The target is the MarR family EPS-associated transcriptional regulator from Rhodoferax antarcticus.

Target sequence: MNQPQLSPLHEETHLKVLRLLEGNPRLSQREVSEALGVSLGKTNFCFKALVDKGLIKVQSFRKSQNKLAYAYLLTPVGIAEKSALTARFLKRKMVEYEHLQAEIAVLQLEVSGEPASEKP

Starting minibinder sequence: DIEELKEKLEELKSAIENDDVKESRKAVKEIGKIAKKLEKEGADMDLIGQIKFIVFMGKRMLEKGEVQEEYGVVVIEAIDDLLEKLNQ

Backbone model:
């Protein structure tokens, strides 16, 4: 019933994994680990959480006559959660952008107020 | 205990390959016990993550009373990844 709410860092990792799988459902956990630059064990924790929450599921398919393979498919709940995570991540980035704009404005005043002064 | 983990991982892999529900369930249970012991002893969380994933997916593999193929492929791949790490 009550699920622990993810930290902002965990939510970012979940969003990145969901994005990667949406673009390529056939990625292995090792390939996702490499793409994100995180350890395989950390990737495994994330996948376990996503499967446990019903956000992704494993789907088998026949690669060849003798070979079975799998894909990680986003479920309808997973697609909705990806959208919700995207919105929250965007909101955070907009706040960061506003902060950066304010910092740039201060720096521009220190350079004597001339907007595009000489470049290196 | 790492050697015991390796033995049980090989047993699970073999049981999956043989479509053996009973042996698969037994191996998953034993691996789960090893995971809890290692976690209490402060083992590396990367190792714990890999073991817990195998146990979680192994239980899902077996929840319908058969060795479900799609989960079996995933579990075997995870076992191979973990064994590679443990044999280094």
């Amino acid at each position: 019933m009550n699920q622990p709410q993810l930290s902002p860092l965990h939510e970012e990792t979940h969003l990145k994994v969901l994005r990667l799988l949406e673009g390529n459902p056939r990625l292995s956990q090792r390939e996702v680990s490499e793409a994100l630059g995180v350890s395989l064990g950390k990737t495994n924790f994330c996948f376990k959480a996503l499967v446990d929450k019903g956000l992704i599921k494993v789907q088998s398919f026949r690669k060849s006559q003798n070979k079975l393979a799998y894909a990680y498919l986003l479920t309808p709940v997973g697609i909705a959660e990806k959208s919700a995570l995207t919105a929250r991540f965007l909101k955070r980035k907009m706040v960061e952008y506003e902060h950066l704009q304010a910092e740039i404005a201060v720096l521009q005043l220190e350079v004597s107020g001339e907007p595009a002064s000489e470049k290196p | 205990d790492i050697e015991e983990l390796k033995e049980k991982l090989e047993e699970l892999k073999s049981a999956i390959e043989n479509d053996d529900v009973k042996e698969s369930r037994k191996a998953v249970k034993e691996i789960g016990k090893i995971a809890k012991k290692l976690e209490k002893e402060g083992a590396d969380m990367d190792l714990i993550g890999q073991i817990k994933f195998i146990v979680f997916m192994g239980k899902r593999m077996l929840e319908k009373g058969e060795v479900q193929e799609e989960y079996g492929v995933v579990v075997i791949e995870a076992i191979d990844d973990l064994l590679e790490k443990l044999n280094q």

All structures and binding outcomes here are computed predictions, and none has been measured experimentally.

## Mutant 1: Val67 and Val74

Once the binder's valine 67 and valine 74 are both changed to isoleucine, binding is expected to decrease relative to the starting design. Position 67, in a loop, makes no steady target contact with either side chain. Val74, on helix 4, packs against the target's Val58 and Tyr70, and isoleucine keeps these contacts while also reaching Tyr72. An added contact need not mean a better fit: the extra methyl group may crowd this site, although the loop mutation could also be responsible. The starting design stays.

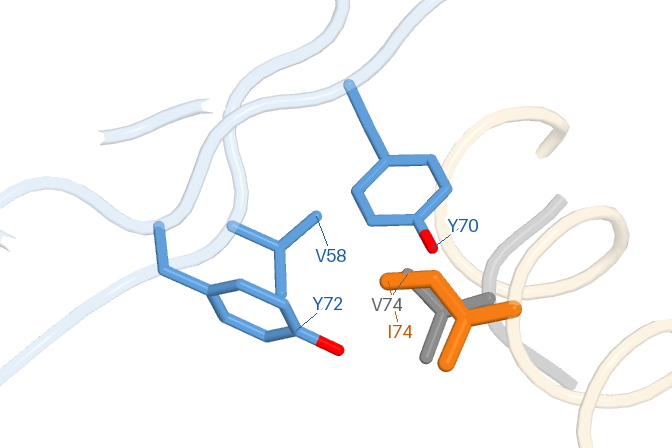
Valine 74 to isoleucine beside the target's Val58, Tyr70 and Tyr72, with the old side chain gray, the new one orange and target residues blue. Throughout, dashed lines are the polar contacts of just the one model drawn; the description keeps to bonds found in a majority of the models.

## Mutant 2: Met45 and Arg60

Methionine 45 to serine with arginine 60 to alanine gives essentially no change in predicted affinity. On the binder's helix 3, Met45 lies against the target's Phe45, while Arg60 touches the target's Val51 and forms a salt bridge with Asp52. Neither short replacement keeps a steady contact, which suggests that these interactions contribute little overall. Neither mutation is kept.

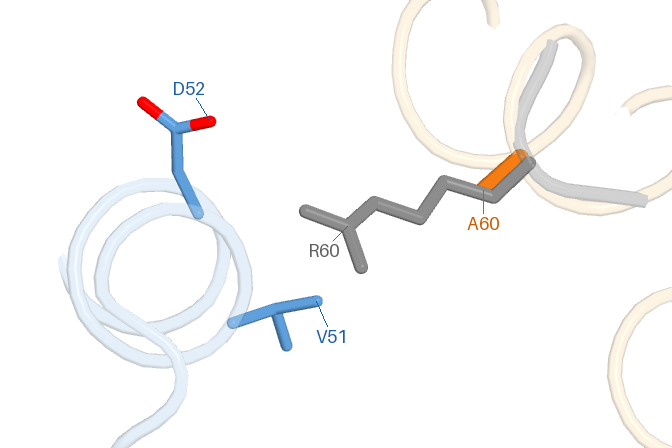
Arginine 60 to alanine, with the target's Val51 and Asp52.

## Mutant 3: Phe56 and Glu84

With phenylalanine 56 to histidine and glutamate 84 to methionine, predicted binding weakens sharply. Phe56, on helix 3, rests against the target's Lys48, Val51 and Asp52, and Glu84, on helix 4, pairs with the target's Arg30. Histidine makes the ring more polar, and methionine removes the charge. The mutant cannot be placed reliably on the target, so its contacts are unknown and neither mutation can be singled out. Both are dropped.

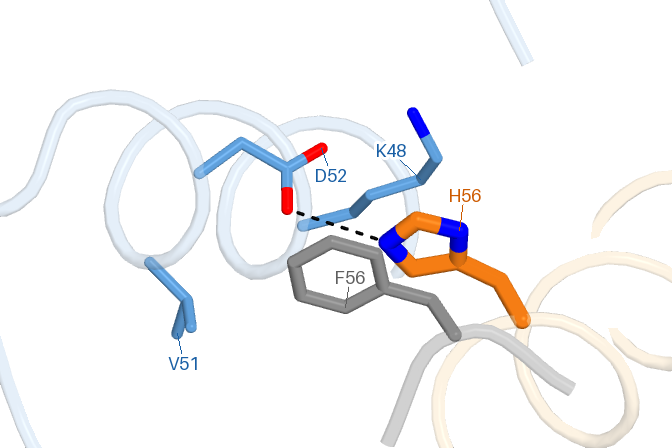
Phenylalanine 56 to histidine, with the target's Lys48, Val51 and Asp52.

## Mutant 4: Phe56 and Val73

The mutant with phenylalanine 56 to alanine and valine 73 to isoleucine is predicted to associate about as readily as the best design so far. Ala56 retains only the contact with the target's Lys48, but the binder's Met57 now meets the target's Val51. On helix 4, Ile73 adds the target's Ala69 to valine's partners, Leu68 and Tyr70. Either the ring at 56 is dispensable or the new packing compensates for its loss. The starting design remains the reference.

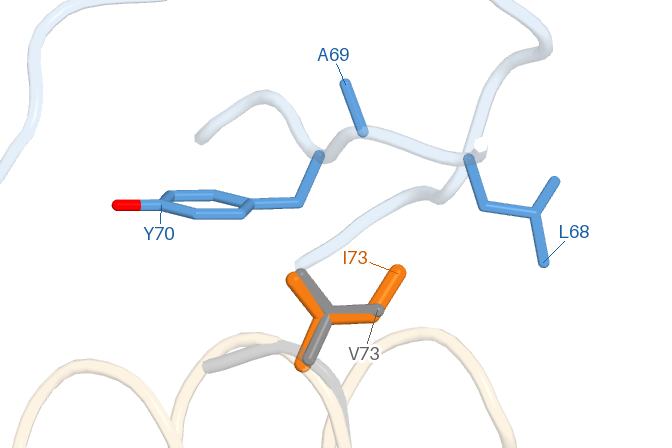
Valine 73 to isoleucine, with the target's Leu68, Ala69 and Tyr70.

## Mutant 5: Phe56 and Glu84

For the binder carrying phenylalanine 56 to tyrosine and glutamate 84 to methionine, predicted association is strongly disfavored. No dependable model of the complex emerges. Tyrosine preserves the ring that lies by the target's Val51 and adds only a hydroxyl, yet it fares as histidine does. The shared Met84, unable to pair with the target's Arg30, is therefore a suspect, though both polar rings might also fit badly. The mutant is set aside.

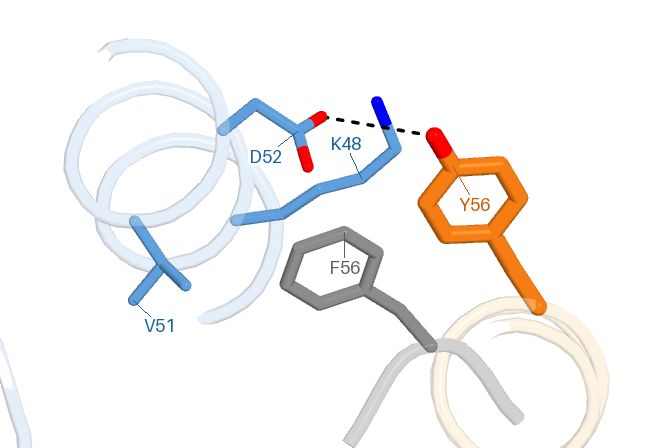
Phenylalanine 56 to tyrosine, with the target's Lys48, Val51 and Asp52.

## Mutant 6: Gln50

When glutamine 50 is changed to arginine, binding is expected to stay about level with the best design so far. Both side chains reach from helix 3 to the target's Leu40. The contact probably uses their methylene groups, so exchanging an amide tip for a charged one matters little. The mutation is not adopted here.

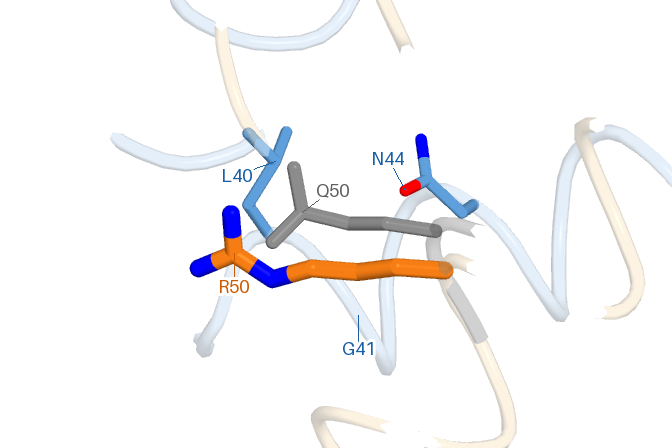
Glutamine 50 to arginine, with the target's Leu40, Gly41 and Asn44.

## Mutant 7: Lys40 and Glu77

For lysine 40 to alanine with glutamate 77 to aspartate, the prediction is a large loss of affinity. The binder's Lys40, on helix 2, has no steady target contact, whereas Glu77, on helix 4, both hydrogen-bonds to and packs against the target's Tyr70. Aspartate keeps the charge but is one methylene shorter and may not reach. This is the likelier cause, but the mutant's position on the target is too uncertain to confirm it, and an indirect effect of Ala40 is possible. Neither is retained.

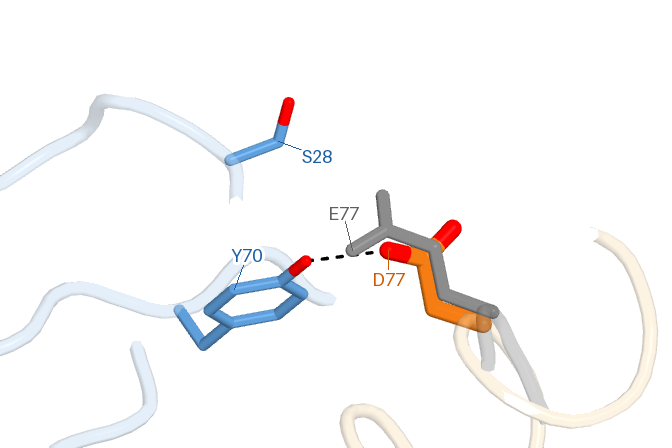
Glutamate 77 to aspartate, with the target's Ser28 and Tyr70.

## Mutant 8: Gln50 and Lys52

With glutamine 50 to arginine and lysine 52 to glutamate, predicted binding improves. Arg50 again lies against the target's Leu40. Position 52, also on helix 3, only grazes the target's Phe45 and Lys48 before and after. Since Arg50 alone is neutral, the gain points to Glu52, by itself or in concert with Arg50. The contacts do not explain it, but replacing a positive charge with a negative one near the target's Lys48 plausibly turns repulsion into attraction. Both mutations are carried forward.

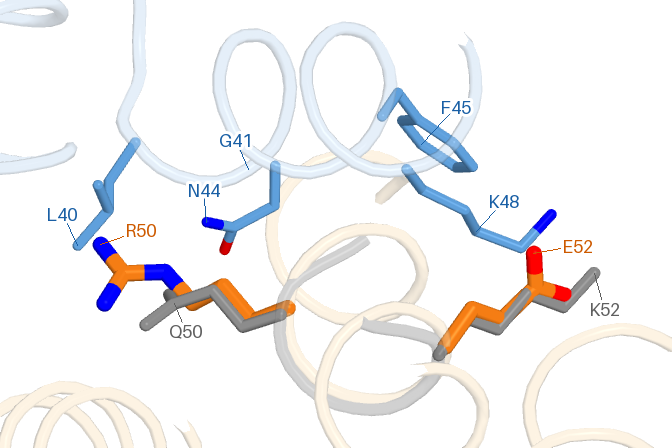
Glutamine 50 to arginine and lysine 52 to glutamate, with the target's Leu40, Gly41, Asn44, Phe45 and Lys48.

## Mutant 9: Asp46 and Glu84

Aspartate 46 to tyrosine with glutamate 84 to phenylalanine gives a binder predicted to associate far less readily than the best design so far. Asp46, on helix 3, hydrogen-bonds to the target's Ser39 and to the backbone of Gly41, a close-range arrangement that a bulky ring is unlikely to reproduce. Phe84 meanwhile offers no charge to the target's Arg30. No reliable complex is obtained, and either mutation could be the cause. Both are discarded.

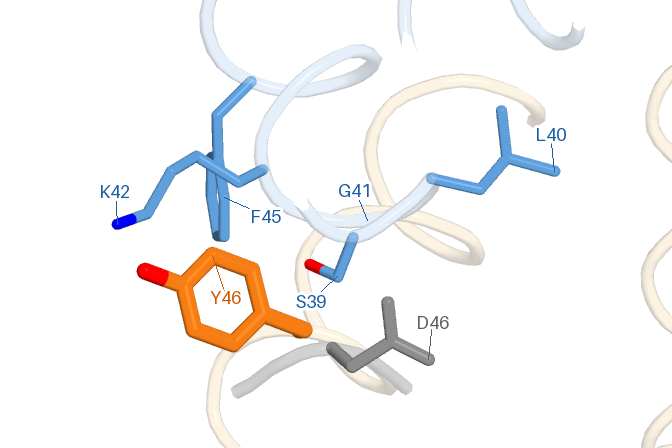
Aspartate 46 to tyrosine, laid onto the earlier design's pose, with the target's Ser39, Leu40, Gly41, Lys42 and Phe45.

## Mutant 10: Glu84

For the binder carrying glutamate 84 to aspartate, predicted association is about on par with the best design so far. The shorter side chain loses its steady contact with the target's Arg30, so that salt bridge appears dispensable. Aspartate does preserve the negative charge, which may be why it is tolerated while the mutants containing Met84 or Phe84 fare badly. Each of those, however, has a second mutation. Glu84 stays.

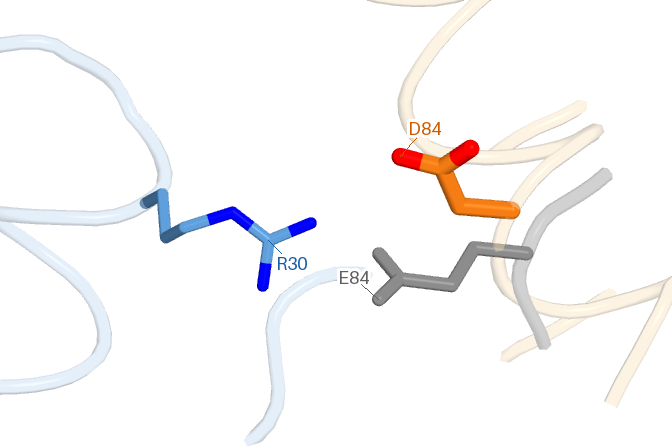
Glutamate 84 to aspartate, with the target's Arg30.

## Mutant 11: Gly49

Once glycine 49 is changed to tyrosine, binding is expected to increase relative to the best design so far. Lacking a side chain, this helix 3 glycine only brushes the target's Gly41, Asn44 and Phe45. Tyrosine packs against Gly41 and Phe45, while the binder's Met45 gives up its contact with the latter. The ring probably fills an empty space, covering both an aromatic neighbor and the backbone that a target glycine leaves exposed. Replacing glycine may also steady the helix. Tyr49 is carried forward.

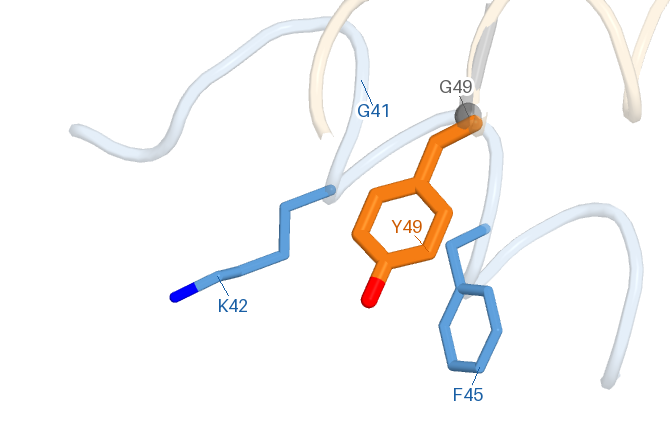
Glycine 49 to tyrosine, with the target's Gly41, Lys42 and Phe45.

## Mutant 12: Phe56 and Glu77

Phenylalanine 56 to threonine with glutamate 77 to phenylalanine brings a large predicted loss of affinity. Threonine offers less surface to the target's Lys48, Val51 and Asp52, and Phe77 cannot make glutamate's hydrogen bond to the target's Tyr70. With no trustworthy model of the complex, the cause is uncertain. The earlier tolerance of Ala56, albeit alongside Ile73, directs suspicion toward position 77. Neither mutation is kept.

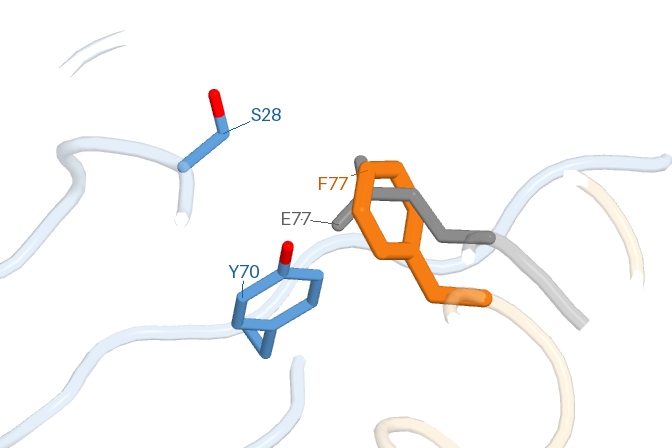
Glutamate 77 to phenylalanine, with the target's Ser28 and Tyr70.

## Mutant 13: Phe56 and Glu70

With phenylalanine 56 to leucine and glutamate 70 to tryptophan, predicted binding weakens greatly. The binder's Glu70, on helix 4, lies against Val58 and Ser60 on a target strand, where tryptophan may be too large. Leucine stays hydrophobic but replaces the flat ring by the target's Val51 with a branched shape. The mutant finds no well-defined position on the target, leaving both explanations open, and it is dropped.

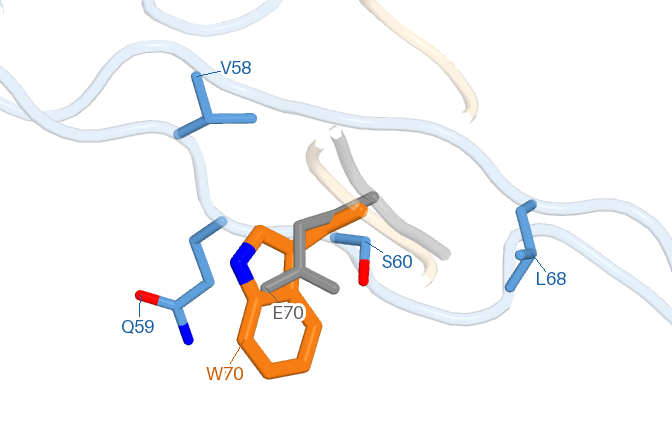
Glutamate 70 to tryptophan, with the target's Val58, Gln59, Ser60 and Leu68.

## Mutant 14: Glu70 and Tyr71

The mutant with glutamate 70 to glycine and tyrosine 71 to lysine is predicted to associate more readily than the best design so far. Both helix 4 positions originally pack against the target's Val58, and Glu70 also against Ser60. Now Gly70 only skims the target's Val58, Ser60 and Leu68, and Lys71 scarcely meets Val58. Elsewhere, the binder's Met57 gains a contact with the target's Val51. Less bulk beside the strand may let the binder settle more comfortably, which would also fit the result with Trp70. The credit cannot be divided, and both mutations are carried forward.

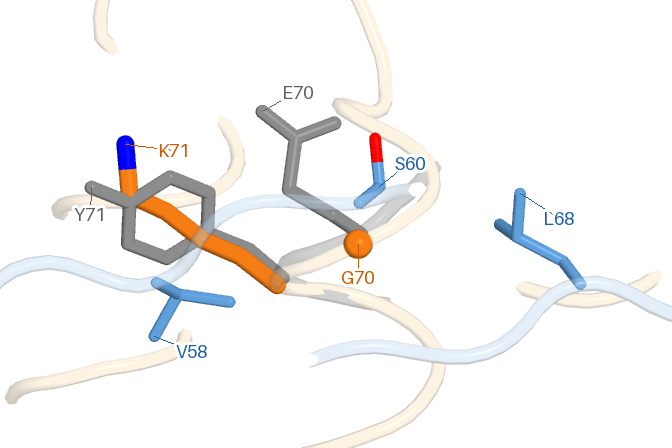
Glutamate 70 to glycine and tyrosine 71 to lysine, with the target's Val58, Ser60 and Leu68.

## Mutant 15: Glu23 and Lys85

For the binder carrying glutamate 23 to alanine and lysine 85 to leucine, predicted association roughly matches the best design so far. Neither position 23, on helix 2, nor position 85, on helix 4, touches the target steadily before or after, which probably explains the lack of effect. The mutations are not adopted.

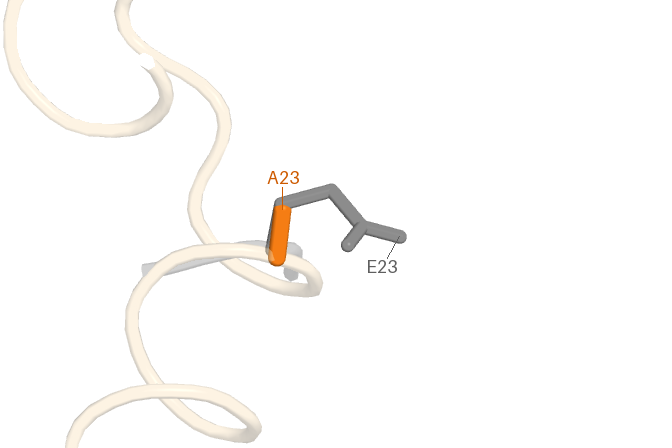
Glutamate 23 to alanine, with no target residue near enough to draw.

## Mutant 16: Phe53 and Glu77

Once phenylalanine 53 to leucine and glutamate 77 to aspartate are introduced, binding is expected to fall far below that of the best design so far. Phe53, on helix 3, spans the target's Gln29, Asn44 and Lys48, a surface that leucine may cover less well. Asp77 again shortens the side chain that reaches the target's Tyr70. The complex cannot be modelled with confidence. Because Asp77 also appears in another greatly weakened mutant, the loss says little about Phe53 itself. Both mutations are dropped.

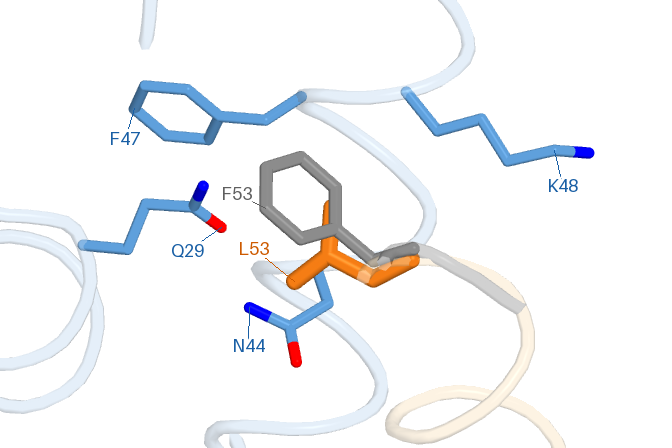
Phenylalanine 53 to leucine, laid onto the earlier design's pose, with the target's Gln29, Asn44, Phe47 and Lys48.

## The resulting design

The best design overall is mutant 14, which carries Tyr49, Arg50, Glu52, Gly70 and Lys71. Its interface is modelled with confidence, and its predicted binding is far better than that of the starting design.

Final sequence: DIEELKEKLEELKSAIENDDVKESRKAVKEIGKIAKKLEKEGADMDLIYRIEFIVFMGKRMLEKGEVQEGKGVVVIEAIDDLLEKLNQ

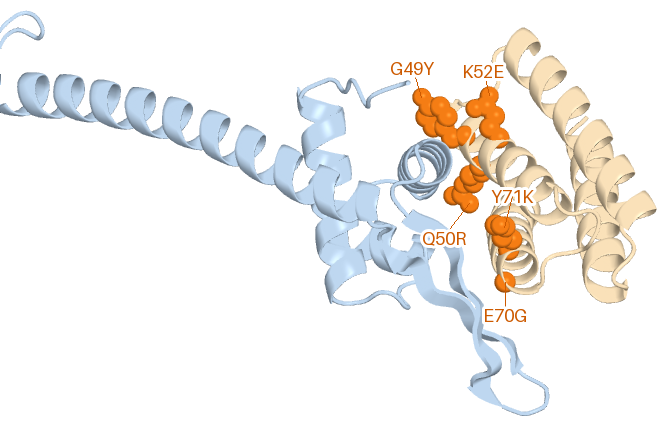
The final complex, with the target pale blue, the binder pale orange and side chains that differ from the start shown as orange spheres.

## What the target favors

The predictions favor an interface carried by the binder's helices 3 and 4. On helix 3, the clearest preference is for tyrosine over glycine at 49, against the target's Gly41 and Phe45. Glutamate at 52, tested alongside Arg50, appears to suit the nearby target Lys48. The binder's Asp46 supplies hydrogen bonds to the target's Ser39 and Gly41, while Phe53, Phe56 and Met57 cover the target's Gln29, Asn44, Lys48 and Val51. None of these four is tested alone, and Phe56 can give way to alanine when Ile73 is present.

On helix 4, the predictions favor keeping Glu77, with its reach to the target's Tyr70, and compact hydrophobic side chains at 73 and 74 against the target's Leu68, Tyr70 and Val58. Acidic residues meet the target's arginines: Glu69 pairs with Arg62, and Asp81 and Glu84 with Arg30, although aspartate also serves at 84. Glycine at 70 and lysine at 71 are favored as a pair.

The changes to avoid, all judged from double mutants, are large rings at 46 and 70, shortening or replacing Glu77, and hydrophobic residues at 84. The predictions reward filling a gap and apparently matching local charge, but they do not reward added contact for its own sake.